# Fitting a nanobody to a strand edge and an acidic patch

How do you grip a surface that is partly greasy and partly charged? This site on a DUF2442 domain-containing protein from Gammaproteobacteria mixes an exposed strand edge, hydrophobic side chains and several carboxylates. A binder has to cover the greasy parts without leaving polar groups short of partners.

Target sequence: MKLQAFEHKKQYVFVLEFEDHSRVEADLSSLLADYVEPSAIKTAQIDPDWGCLMFKDGMVDIEPKTLYKFAMKNQ

Starting nanobody: QVQLVESGGGLVQAGGSLRLSCAASGFISSTAVDGWYRQAPGKEREFVAAIDRAIGLRYYADSVKGRFTISRDNAKNTVYLQMNSLKPEDTAVYYCAVREGGGPVFEEDYDYWGQGTQVTVSS

Predicted starting complex, target first:
């Protein structure tokens, strides 16, 4: 399940839109806080090949199917 | 008894690609961390990439980000390293490793290590 779009709200909170058109607001702090410092959150982007949410110019990413499961479980 | 076996190494031209596999035998927790390391002759072993099985977080060394991708097939109990845009500097023995405990993927306290597979990138 690839990520199609996102909107950063505040801190580690994102609105995520997946290829199935589901749209979910989720707090990603438990996934990201140890790897993405607050100043690096702005580096968020989607890898066009893998459809993964990535940070720090590709140094950190989250597997799309796992992000999807996390987002659906925590809504 | 957990054993890790790497495969897929070989000789490749600069700019080429290889896909390494690491097949695990035995039980490993679904919360484990899978990692790839490499060691070039005369150098210390260095971190390449890791994936946290539980949260799907992937972390890459600066020297390989954008070129290498770690992935996992849970059904086959196998972790992969897709290596694209290979450079002579990537020449090394590549090792897979698994840590049973969770925690940050950049910790080097891994429980199991493979025997290594040689990757040679010629100019």
């Amino acid at each position: 399940m690839k990520l199609q779009a996102f909107e950063h709200k505040k801190q580690y909170v994102f609105v995520l839109e997946f290829e199935d058109h589901s749209r979910v607001e989720a707090d990603l702090s438990s996934l990201l806080a140890d790897y993405v410092e607050p100043s690096a959150i702005k580096t968020a982007q989607i890898d066009p090949d893998w459809g993964c949410l990535m940070f720090k110019d590709g140094m950190v990413d989250i597997e799309p199917k796992t992000l999807y499961k996390f987002a659906m479980k925590n809504q | 008894q957990v054993q890790l076996v790497e495969s897929g190494g070989g000789l490749v031209q600069a700019g080429g690609s290889l896909r390494l596999s690491c097949a695990a035998s035995g039980f490993i927790s679904s919360t484990a961390v899978d990692g790839w390391y490499r060691q070039a002759p005369g150098k210390e072993r260095e971190f390449v990439a890791a994936i946290d099985r539980a949260i799907g977080l992937r972390y890459y060394a600066d020297s390989v980000k954008g070129r290498f991708t770690i992935s996992r097939d849970n059904a086959k109990n196998t972790v992969y390293l897709q290596m694209n845009s290979l450079k002579p500097e990537d020449t090394a023995v590549y090792y897979c490793a698994v840590r049973e405990g969770g925690g940050p993927v950049f910790e080097e306290d891994y429980d199991y290590w493979g025997q290594g597979t040689q990757v040679t990138v010629s100019s």

All structures and outcomes here are model predictions, untested by experiment. Numbering runs sequentially along each chain, with no antibody scheme.

The nanobody starts with its CDR2 loop and the adjoining framework paired, backbone to backbone, along the target's strand at Met59 and Asp61. CDR3 rests on the target's helical Tyr35. Every substitution is in the binder, and each trial is compared with the baseline, the best design so far.

## Trial 1: leucine 57 to valine, tyrosine 59 to phenylalanine, valine 105 to methionine

Problem: In CDR2, Leu57 touches the target's Tyr35 and Val60, and Tyr59 its Met59 and Val60. CDR3's Val105 packs against the target's Tyr35 and hydrogen-bonds to it through the backbone. Do these substitutions leave predicted binding unchanged?

Solution: No, it goes down. Val57 loses the target's Val60, Phe59 trades its Met59 for Tyr35, and Met105 loses the hydrogen bond. The binder's Phe106 also leaves that tyrosine, suggesting a looser fit overall.

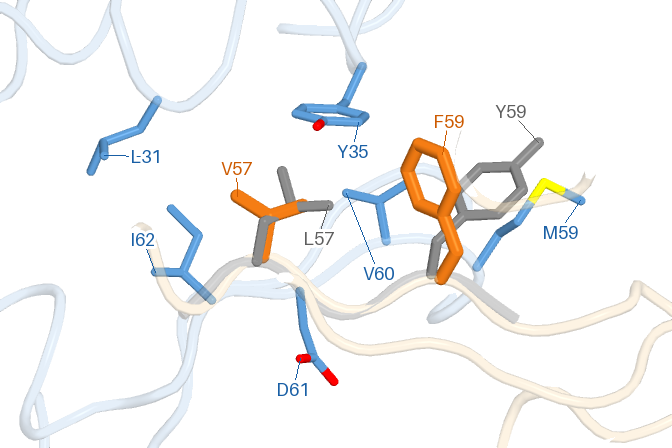
Leucine 57 to valine and tyrosine 59 to phenylalanine near the target's Tyr35, Met59 and Val60, with old side chains gray, new ones orange and target residues blue. Here and below, any dashes link polar atoms that lie close in one sampled model; the text counts only contacts that most of the models share.

## Trial 2: arginine 58 to methionine

Problem: CDR2's Arg58 meets the target's Asp61 through backbone pairing, packing and a salt bridge. Is methionine's effect on predicted affinity positive, negative, or null?

Solution: Strongly negative, with no reliable binding arrangement. Methionine has length but no charge, so the missing salt bridge is a likely cause.

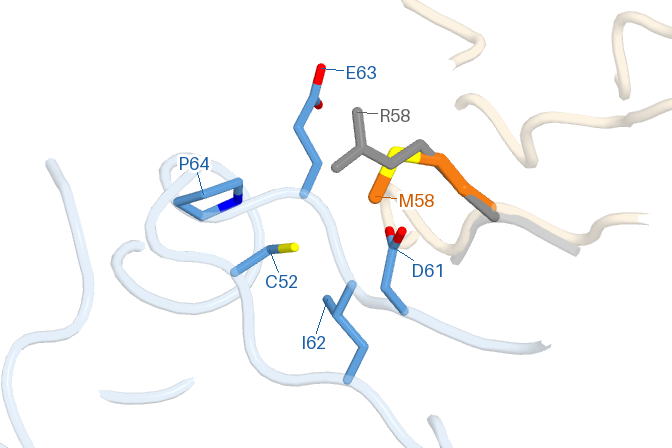
Arginine 58 to methionine, overlaid on the earlier pose, near the target's Asp61 and Glu63.

## Trial 3: arginine 58 to isoleucine, tyrosine 59 to glutamine, valine 105 to threonine

Problem: These binder residues hold the target's Asp61, Met59 and Val60, and Tyr35, respectively. True or false: the variant is predicted to bind less well than the baseline.

Solution: True, by far, and its placement is uncertain. Removing a charge while making two packing residues more polar may undermine several contacts together.

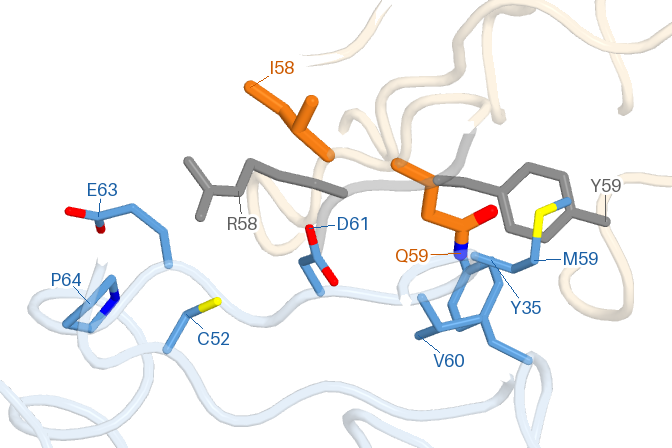
Arginine 58 to isoleucine and tyrosine 59 to glutamine near the target's Met59, Val60 and Asp61.

## Trial 4: glycine 103 to tyrosine

Problem: CDR3's Gly103 only grazes the target's Tyr35. Does tyrosine leave predicted binding unchanged?

Solution: No, it falls sharply, and no dependable complex emerges. The loop may not accommodate a ring in this background.

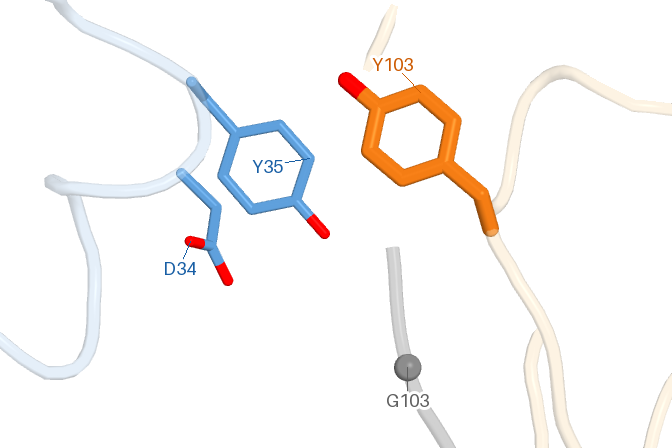
Glycine 103 to tyrosine, overlaid on the earlier pose, beside the target's Asp34 and Tyr35.

## Trial 5: alanine 32 to serine, glycine 56 to aspartate, valine 105 to lysine

Problem: CDR1's Ala32 has no stable contact, CDR2's Gly56 pairs with the backbone of the target's Glu63, and Val105 holds its Tyr35. Is the predicted effect on affinity positive, negative, or null?

Solution: Very negative, without a trustworthy pose. Crowding an aspartate beside the target's glutamate is one possible cause.

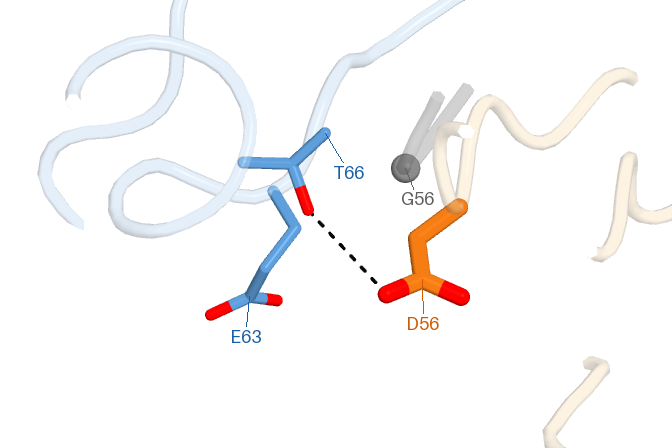
Glycine 56 to aspartate near the target's Glu63 and Thr66.

## Trial 6: alanine 54 to proline, glycine 56 to glutamate, arginine 58 to phenylalanine

Problem: In CDR2, Ala54 brushes the target's Thr66, while Gly56 and Arg58 bond to its Glu63 and Asp61. True or false: predicted binding falls below the baseline.

Solution: True, far below, and the docking is unresolved. The loop becomes more negative and probably stiffer, a poor prospect beside two carboxylates.

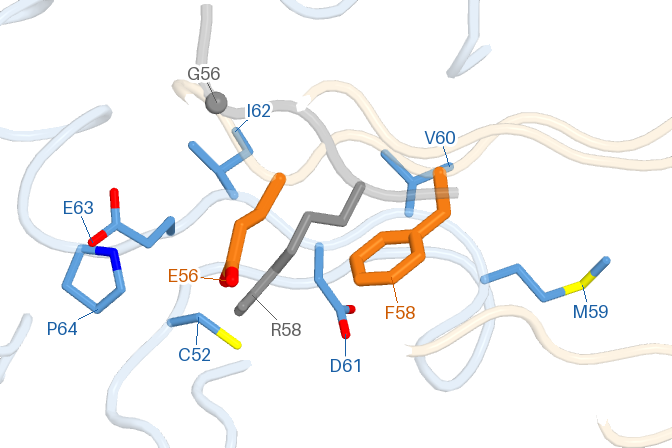
Arginine 58 to phenylalanine and glycine 56 to glutamate near the target's Asp61 and Glu63.

## Trial 7: tyrosine 59 to tryptophan

Problem: The binder's Tyr59 lies against the target's Met59 and Val60. Does the larger ring leave predicted binding unchanged?

Solution: No, it drops steeply, leaving no convincing pose. The indole may be too bulky for this space.

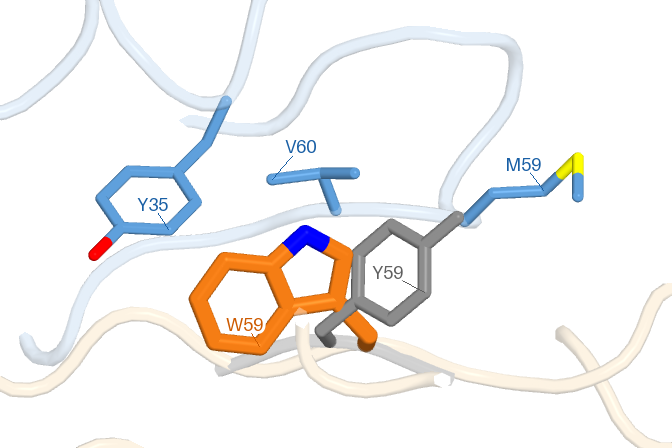
Tyrosine 59 to tryptophan near the target's Tyr35, Met59 and Val60.

## Trial 8: isoleucine 51 to phenylalanine, glycine 103 to tyrosine, phenylalanine 106 to tyrosine

Problem: CDR2's Ile51 skims the target's Glu63. In CDR3, Gly103 grazes the target's Tyr35 and Phe106 packs against it. Is the predicted effect on affinity positive, negative, or null?

Solution: Positive, and all three carry forward. Phe51 packs against the target's Glu63, Tyr103 covers its Asp34 and Tyr35, and Leu57 reaches its Ile62. Tyr106 has no lasting contact. Because Tyr103 hurts on its own, its fit apparently depends on one or both companion substitutions.

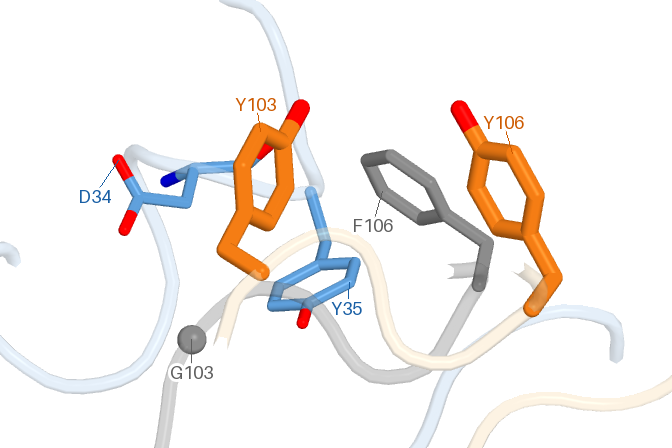
Glycine 103 to tyrosine and phenylalanine 106 to tyrosine near the target's Asp34 and Tyr35, with the old binder overlaid on the new pose.

## Trial 9: threonine 31 to asparagine, proline 104 to leucine, valine 105 to lysine

Problem: CDR1's Thr31 makes no consistent contact. CDR3's Pro104 brushes the target's Tyr35, and Val105 packs against it. True or false: the variant is expected to bind less well than the baseline.

Solution: True, much less well, with no credible arrangement. Losing proline may loosen the loop, while lysine puts charge at a packing position.

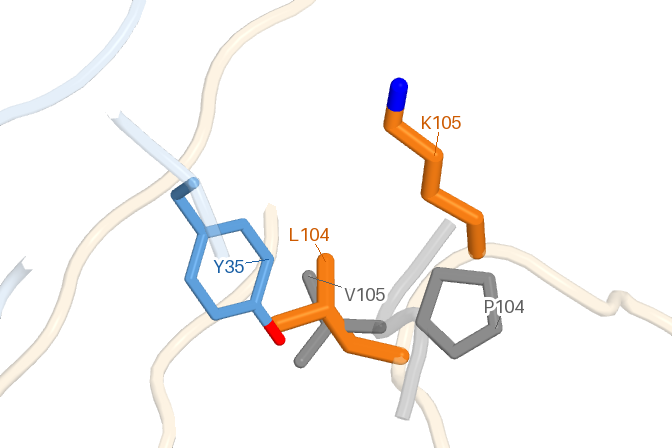
Valine 105 to lysine and proline 104 to leucine, overlaid on the earlier pose, beside the target's Tyr35.

## Trial 10: isoleucine 55 to histidine, leucine 57 to isoleucine, tyrosine 59 to leucine

Problem: In CDR2, Ile55 touches the target's Leu31. Leu57 and Tyr59 share its Tyr35 and Val60, also reaching its Ile62 and Met59, respectively. Is predicted binding unchanged?

Solution: No, it goes up, making this the baseline. His55 keeps the target's Leu31, Ile57 loses its Val60, and Leu59 loses its Met59. The binder's Lys65 gives up a hydrogen bond, but its Asp52 now packs against and hydrogen-bonds to the target's Tyr35. That may outweigh the losses, though no single substitution can be credited.

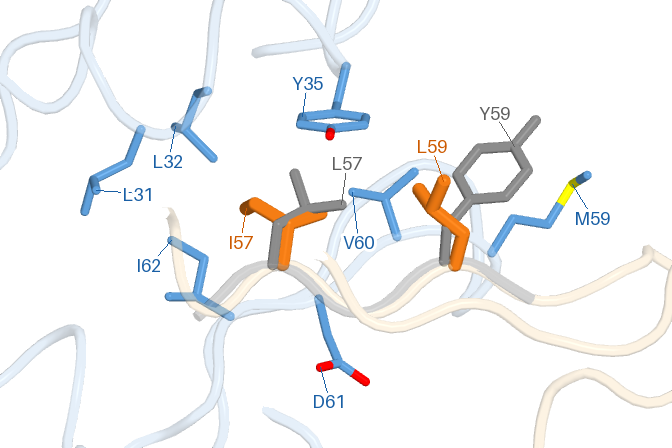
Leucine 57 to isoleucine and tyrosine 59 to leucine near the target's Tyr35, Val60 and Ile62.

## Trial 11: phenylalanine 51 to histidine, glycine 56 to glutamate, tyrosine 103 to asparagine

Problem: The binder's Phe51 and Gly56 meet the target's Glu63. Tyr103 covers the target's Asp34 and Tyr35, hydrogen-bonding to the aspartate. Is the predicted effect on affinity positive, negative, or null?

Solution: Heavily negative, and the pose is unreliable. Reduced packing and repulsion between acids could both contribute.

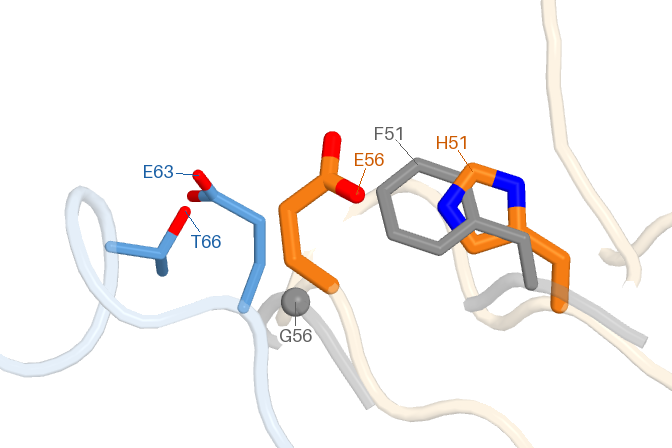
Glycine 56 to glutamate and phenylalanine 51 to histidine near the target's Glu63 and Thr66.

## Trial 12: isoleucine 57 to leucine, arginine 58 to glycine, leucine 59 to methionine

Problem: The binder's Ile57 touches the target's Tyr35 and Ile62, Arg58 its Asp61, and Leu59 its Tyr35 and Val60. True or false: predicted binding is weaker than the baseline's.

Solution: True, far weaker. Leu57 keeps its partners and Gly58 preserves backbone pairing, but the salt bridge goes and the binder's Met59 misses the target's Val60. New hydrogen bonds from the framework's Tyr60 and Thr69 apparently cannot compensate.

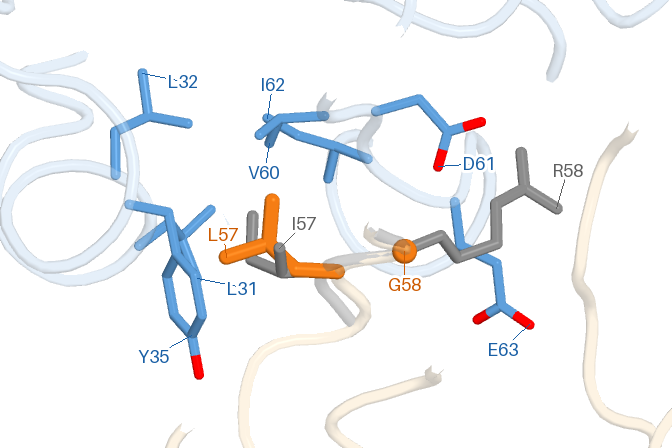
Isoleucine 57 to leucine and arginine 58 to glycine near the target's Tyr35, Asp61 and Ile62.

## Trial 13: aspartate 52 to methionine, tyrosine 103 to arginine, proline 104 to tyrosine

Problem: All three binder residues pack against the target's Tyr35. Asp52 also hydrogen-bonds to it, and Tyr103 to the target's Asp34. Is predicted binding unchanged?

Solution: No, it goes down. Arg103 gains a salt bridge to the target's Asp34 and a backbone hydrogen bond to its Tyr35. However, Met52 loses the hydrogen bond, and neither Arg103 nor Tyr104 packs against that tyrosine, which may matter more.

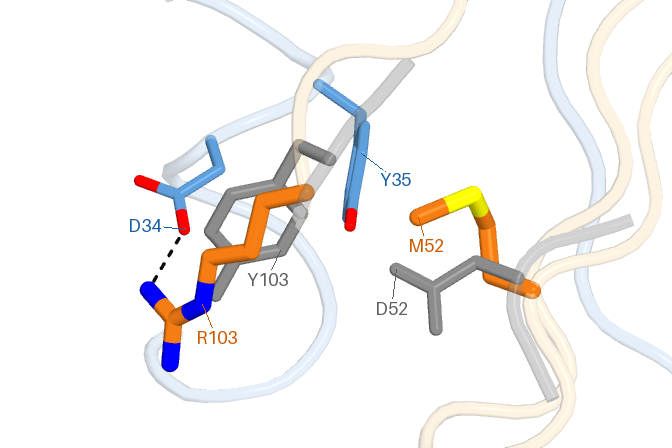
Tyrosine 103 to arginine and aspartate 52 to methionine near the target's Asp34 and Tyr35.

## Trial 14: aspartate 52 to phenylalanine, arginine 58 to glycine, leucine 59 to asparagine

Problem: The binder's Asp52 bonds to the target's Tyr35, Arg58 to its Asp61, and Leu59 covers its Tyr35 and Val60. Is the predicted effect on affinity positive, negative, or null?

Solution: Negative. Phe52 keeps only packing, Gly58 only backbone bonds, and Asn59 hardly reaches the strand. New hydrogen bonds from the binder's His55 to the target's Tyr35, and from Tyr60 to its Asp61, may soften the loss.

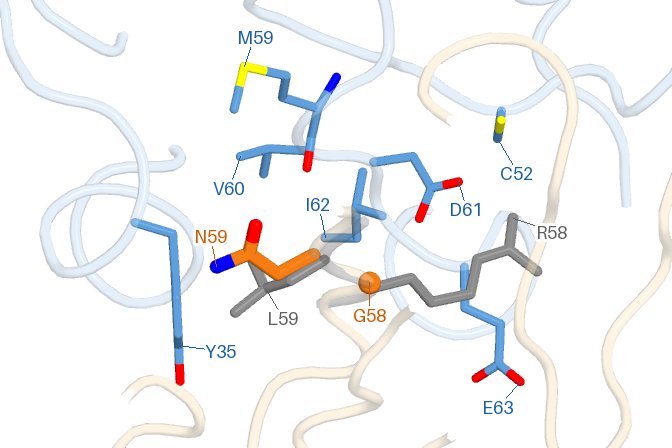
Arginine 58 to glycine and leucine 59 to asparagine near the target's Met59, Val60 and Asp61.

## Trial 15: phenylalanine 51 to alanine, histidine 55 to glutamine, isoleucine 57 to leucine

Problem: The binder's Phe51 touches the target's Glu63, His55 its Leu31, and Ile57 its Tyr35 and Ile62. True or false: the variant is predicted to bind less well than the baseline.

Solution: True, by a wide margin. Gln55 keeps its contact, but Ala51 has no steady partner and Leu57 loses the target's Ile62. The binder's Asp52 also leaves the target's Tyr35, suggesting that CDR2 shifts.

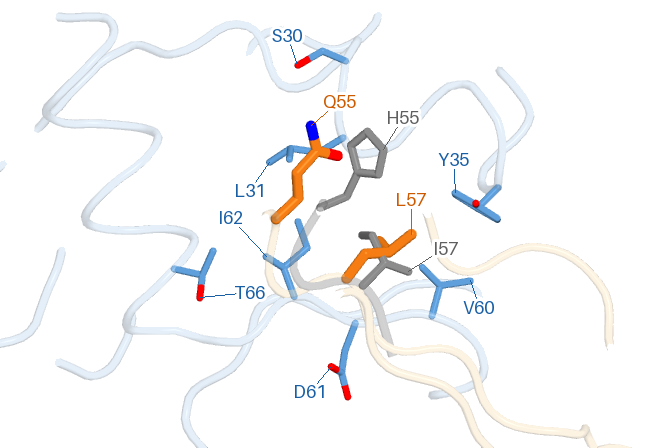
Isoleucine 57 to leucine and histidine 55 to glutamine near the target's Leu31, Tyr35 and Ile62.

## Trial 16: leucine 59 to tyrosine

Problem: The binder's Leu59 packs against the target's Tyr35 and Val60. Does restoring tyrosine leave predicted binding unchanged?

Solution: No, it goes up, and tyrosine joins the baseline. The ring adds the target's Met59, Ile57 gains its Val60, and the binder's Lys65 again hydrogen-bonds to the backbone of the target's Lys56. Tyrosine seems sized to span helix and strand, so the gain in trial 10 probably comes despite the leucine.

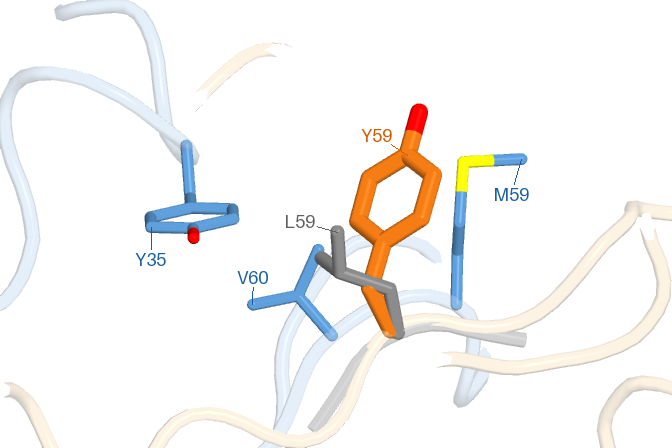
Leucine 59 to tyrosine near the target's Tyr35, Met59 and Val60.

## Trial 17: phenylalanine 51 to isoleucine, glycine 56 to leucine, tyrosine 103 to glutamate

Problem: The binder's Phe51 and Gly56 contact the target's Glu63, and Tyr103 its Asp34 and Tyr35. Is the predicted effect on affinity positive, negative, or null?

Solution: Sharply negative, with no settled pose. Leucine may crowd the backbone pairing, and glutamate may repel the target's Asp34.

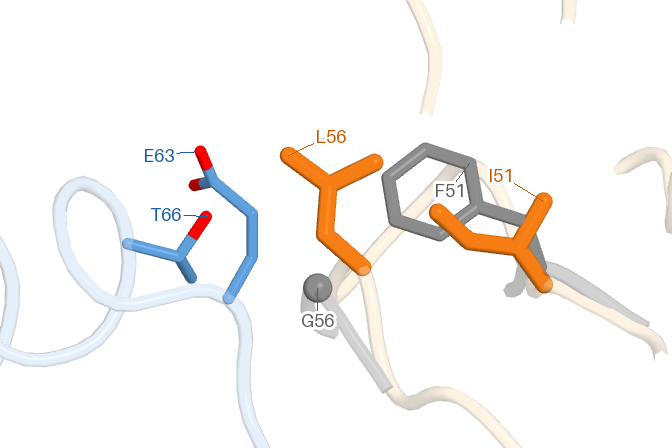
Glycine 56 to leucine and phenylalanine 51 to isoleucine near the target's Glu63 and Thr66.

## Trial 18: tyrosine 103 to asparagine

Problem: The binder's Tyr103 covers the target's Asp34 and Tyr35. True or false: asparagine is expected to weaken binding.

Solution: True. Asn103 only brushes the target's Tyr35, and Ile57 loses its Val60. In this background, the ring's broad surface seems useful.

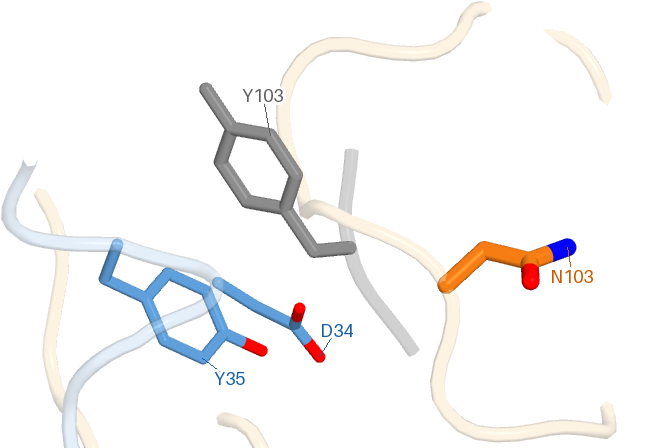
Tyrosine 103 to asparagine beside the target's Asp34 and Tyr35.

## Trial 19: aspartate 52 to glycine, arginine 58 to serine, tyrosine 103 to lysine

Problem: The binder's Asp52 hydrogen-bonds to the target's Tyr35, Arg58 forms a salt bridge with its Asp61, and Tyr103 covers its Asp34 and Tyr35. Is predicted binding unchanged?

Solution: No, it falls greatly, and the binder cannot be placed with confidence. Removing three interacting side chains together probably costs too much.

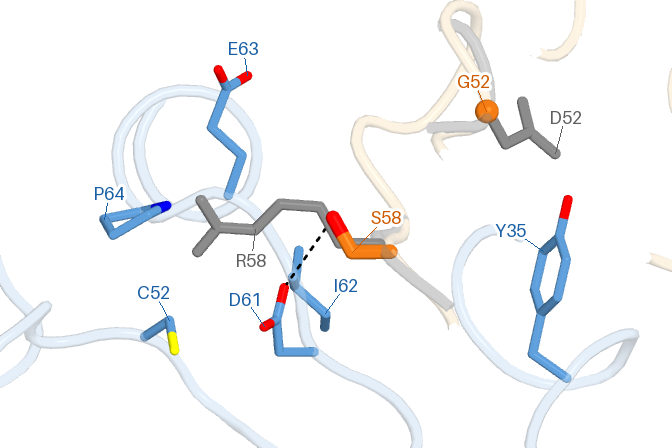
Arginine 58 to serine and aspartate 52 to glycine near the target's Tyr35 and Asp61.

## What this target wants

The best design comes from trial 16. It is predicted to bind far better than the start, with a confidently modelled interface, and carries Phe51, His55, Ile57, Tyr103 and Tyr106.

Final sequence: QVQLVESGGGLVQAGGSLRLSCAASGFISSTAVDGWYRQAPGKEREFVAAFDRAHGIRYYADSVKGRFTISRDNAKNTVYLQMNSLKPEDTAVYYCAVREGGYPVYEEDYDYWGQGTQVTVSS

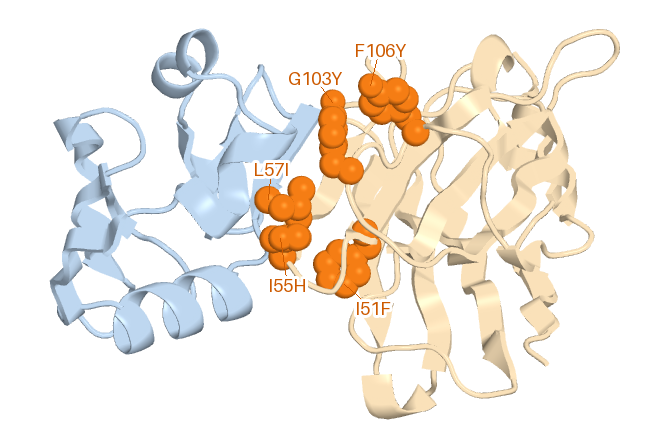
The final complex, with the target pale blue, the binder pale orange and side chains that differ from the start as orange spheres.

The predictions favor keeping the backbone pairing from the binder's Gly56, Arg58 and Tyr60 to the target's Glu63, Asp61 and Met59. Position 58 does best with arginine's positive charge, and position 59 with tyrosine rather than leucine or tryptophan. The framework's Asp62, Lys65 and Thr69 extend the interface toward the target's Met59, Lys56 and Trp50.

They also favor surrounding the target's Tyr35 with a hydrogen-bonding Asp52, branched hydrophobic side chains at 57 and 105, and a ring at 103. That ring helps in designs that also carry Phe51, which packs against the target's Glu63, and Tyr106.

The modelled results argue against removing the charge at 58, placing lysine at 105, or adding any of the tested side chains at 56, although the last two appear only alongside other substitutions.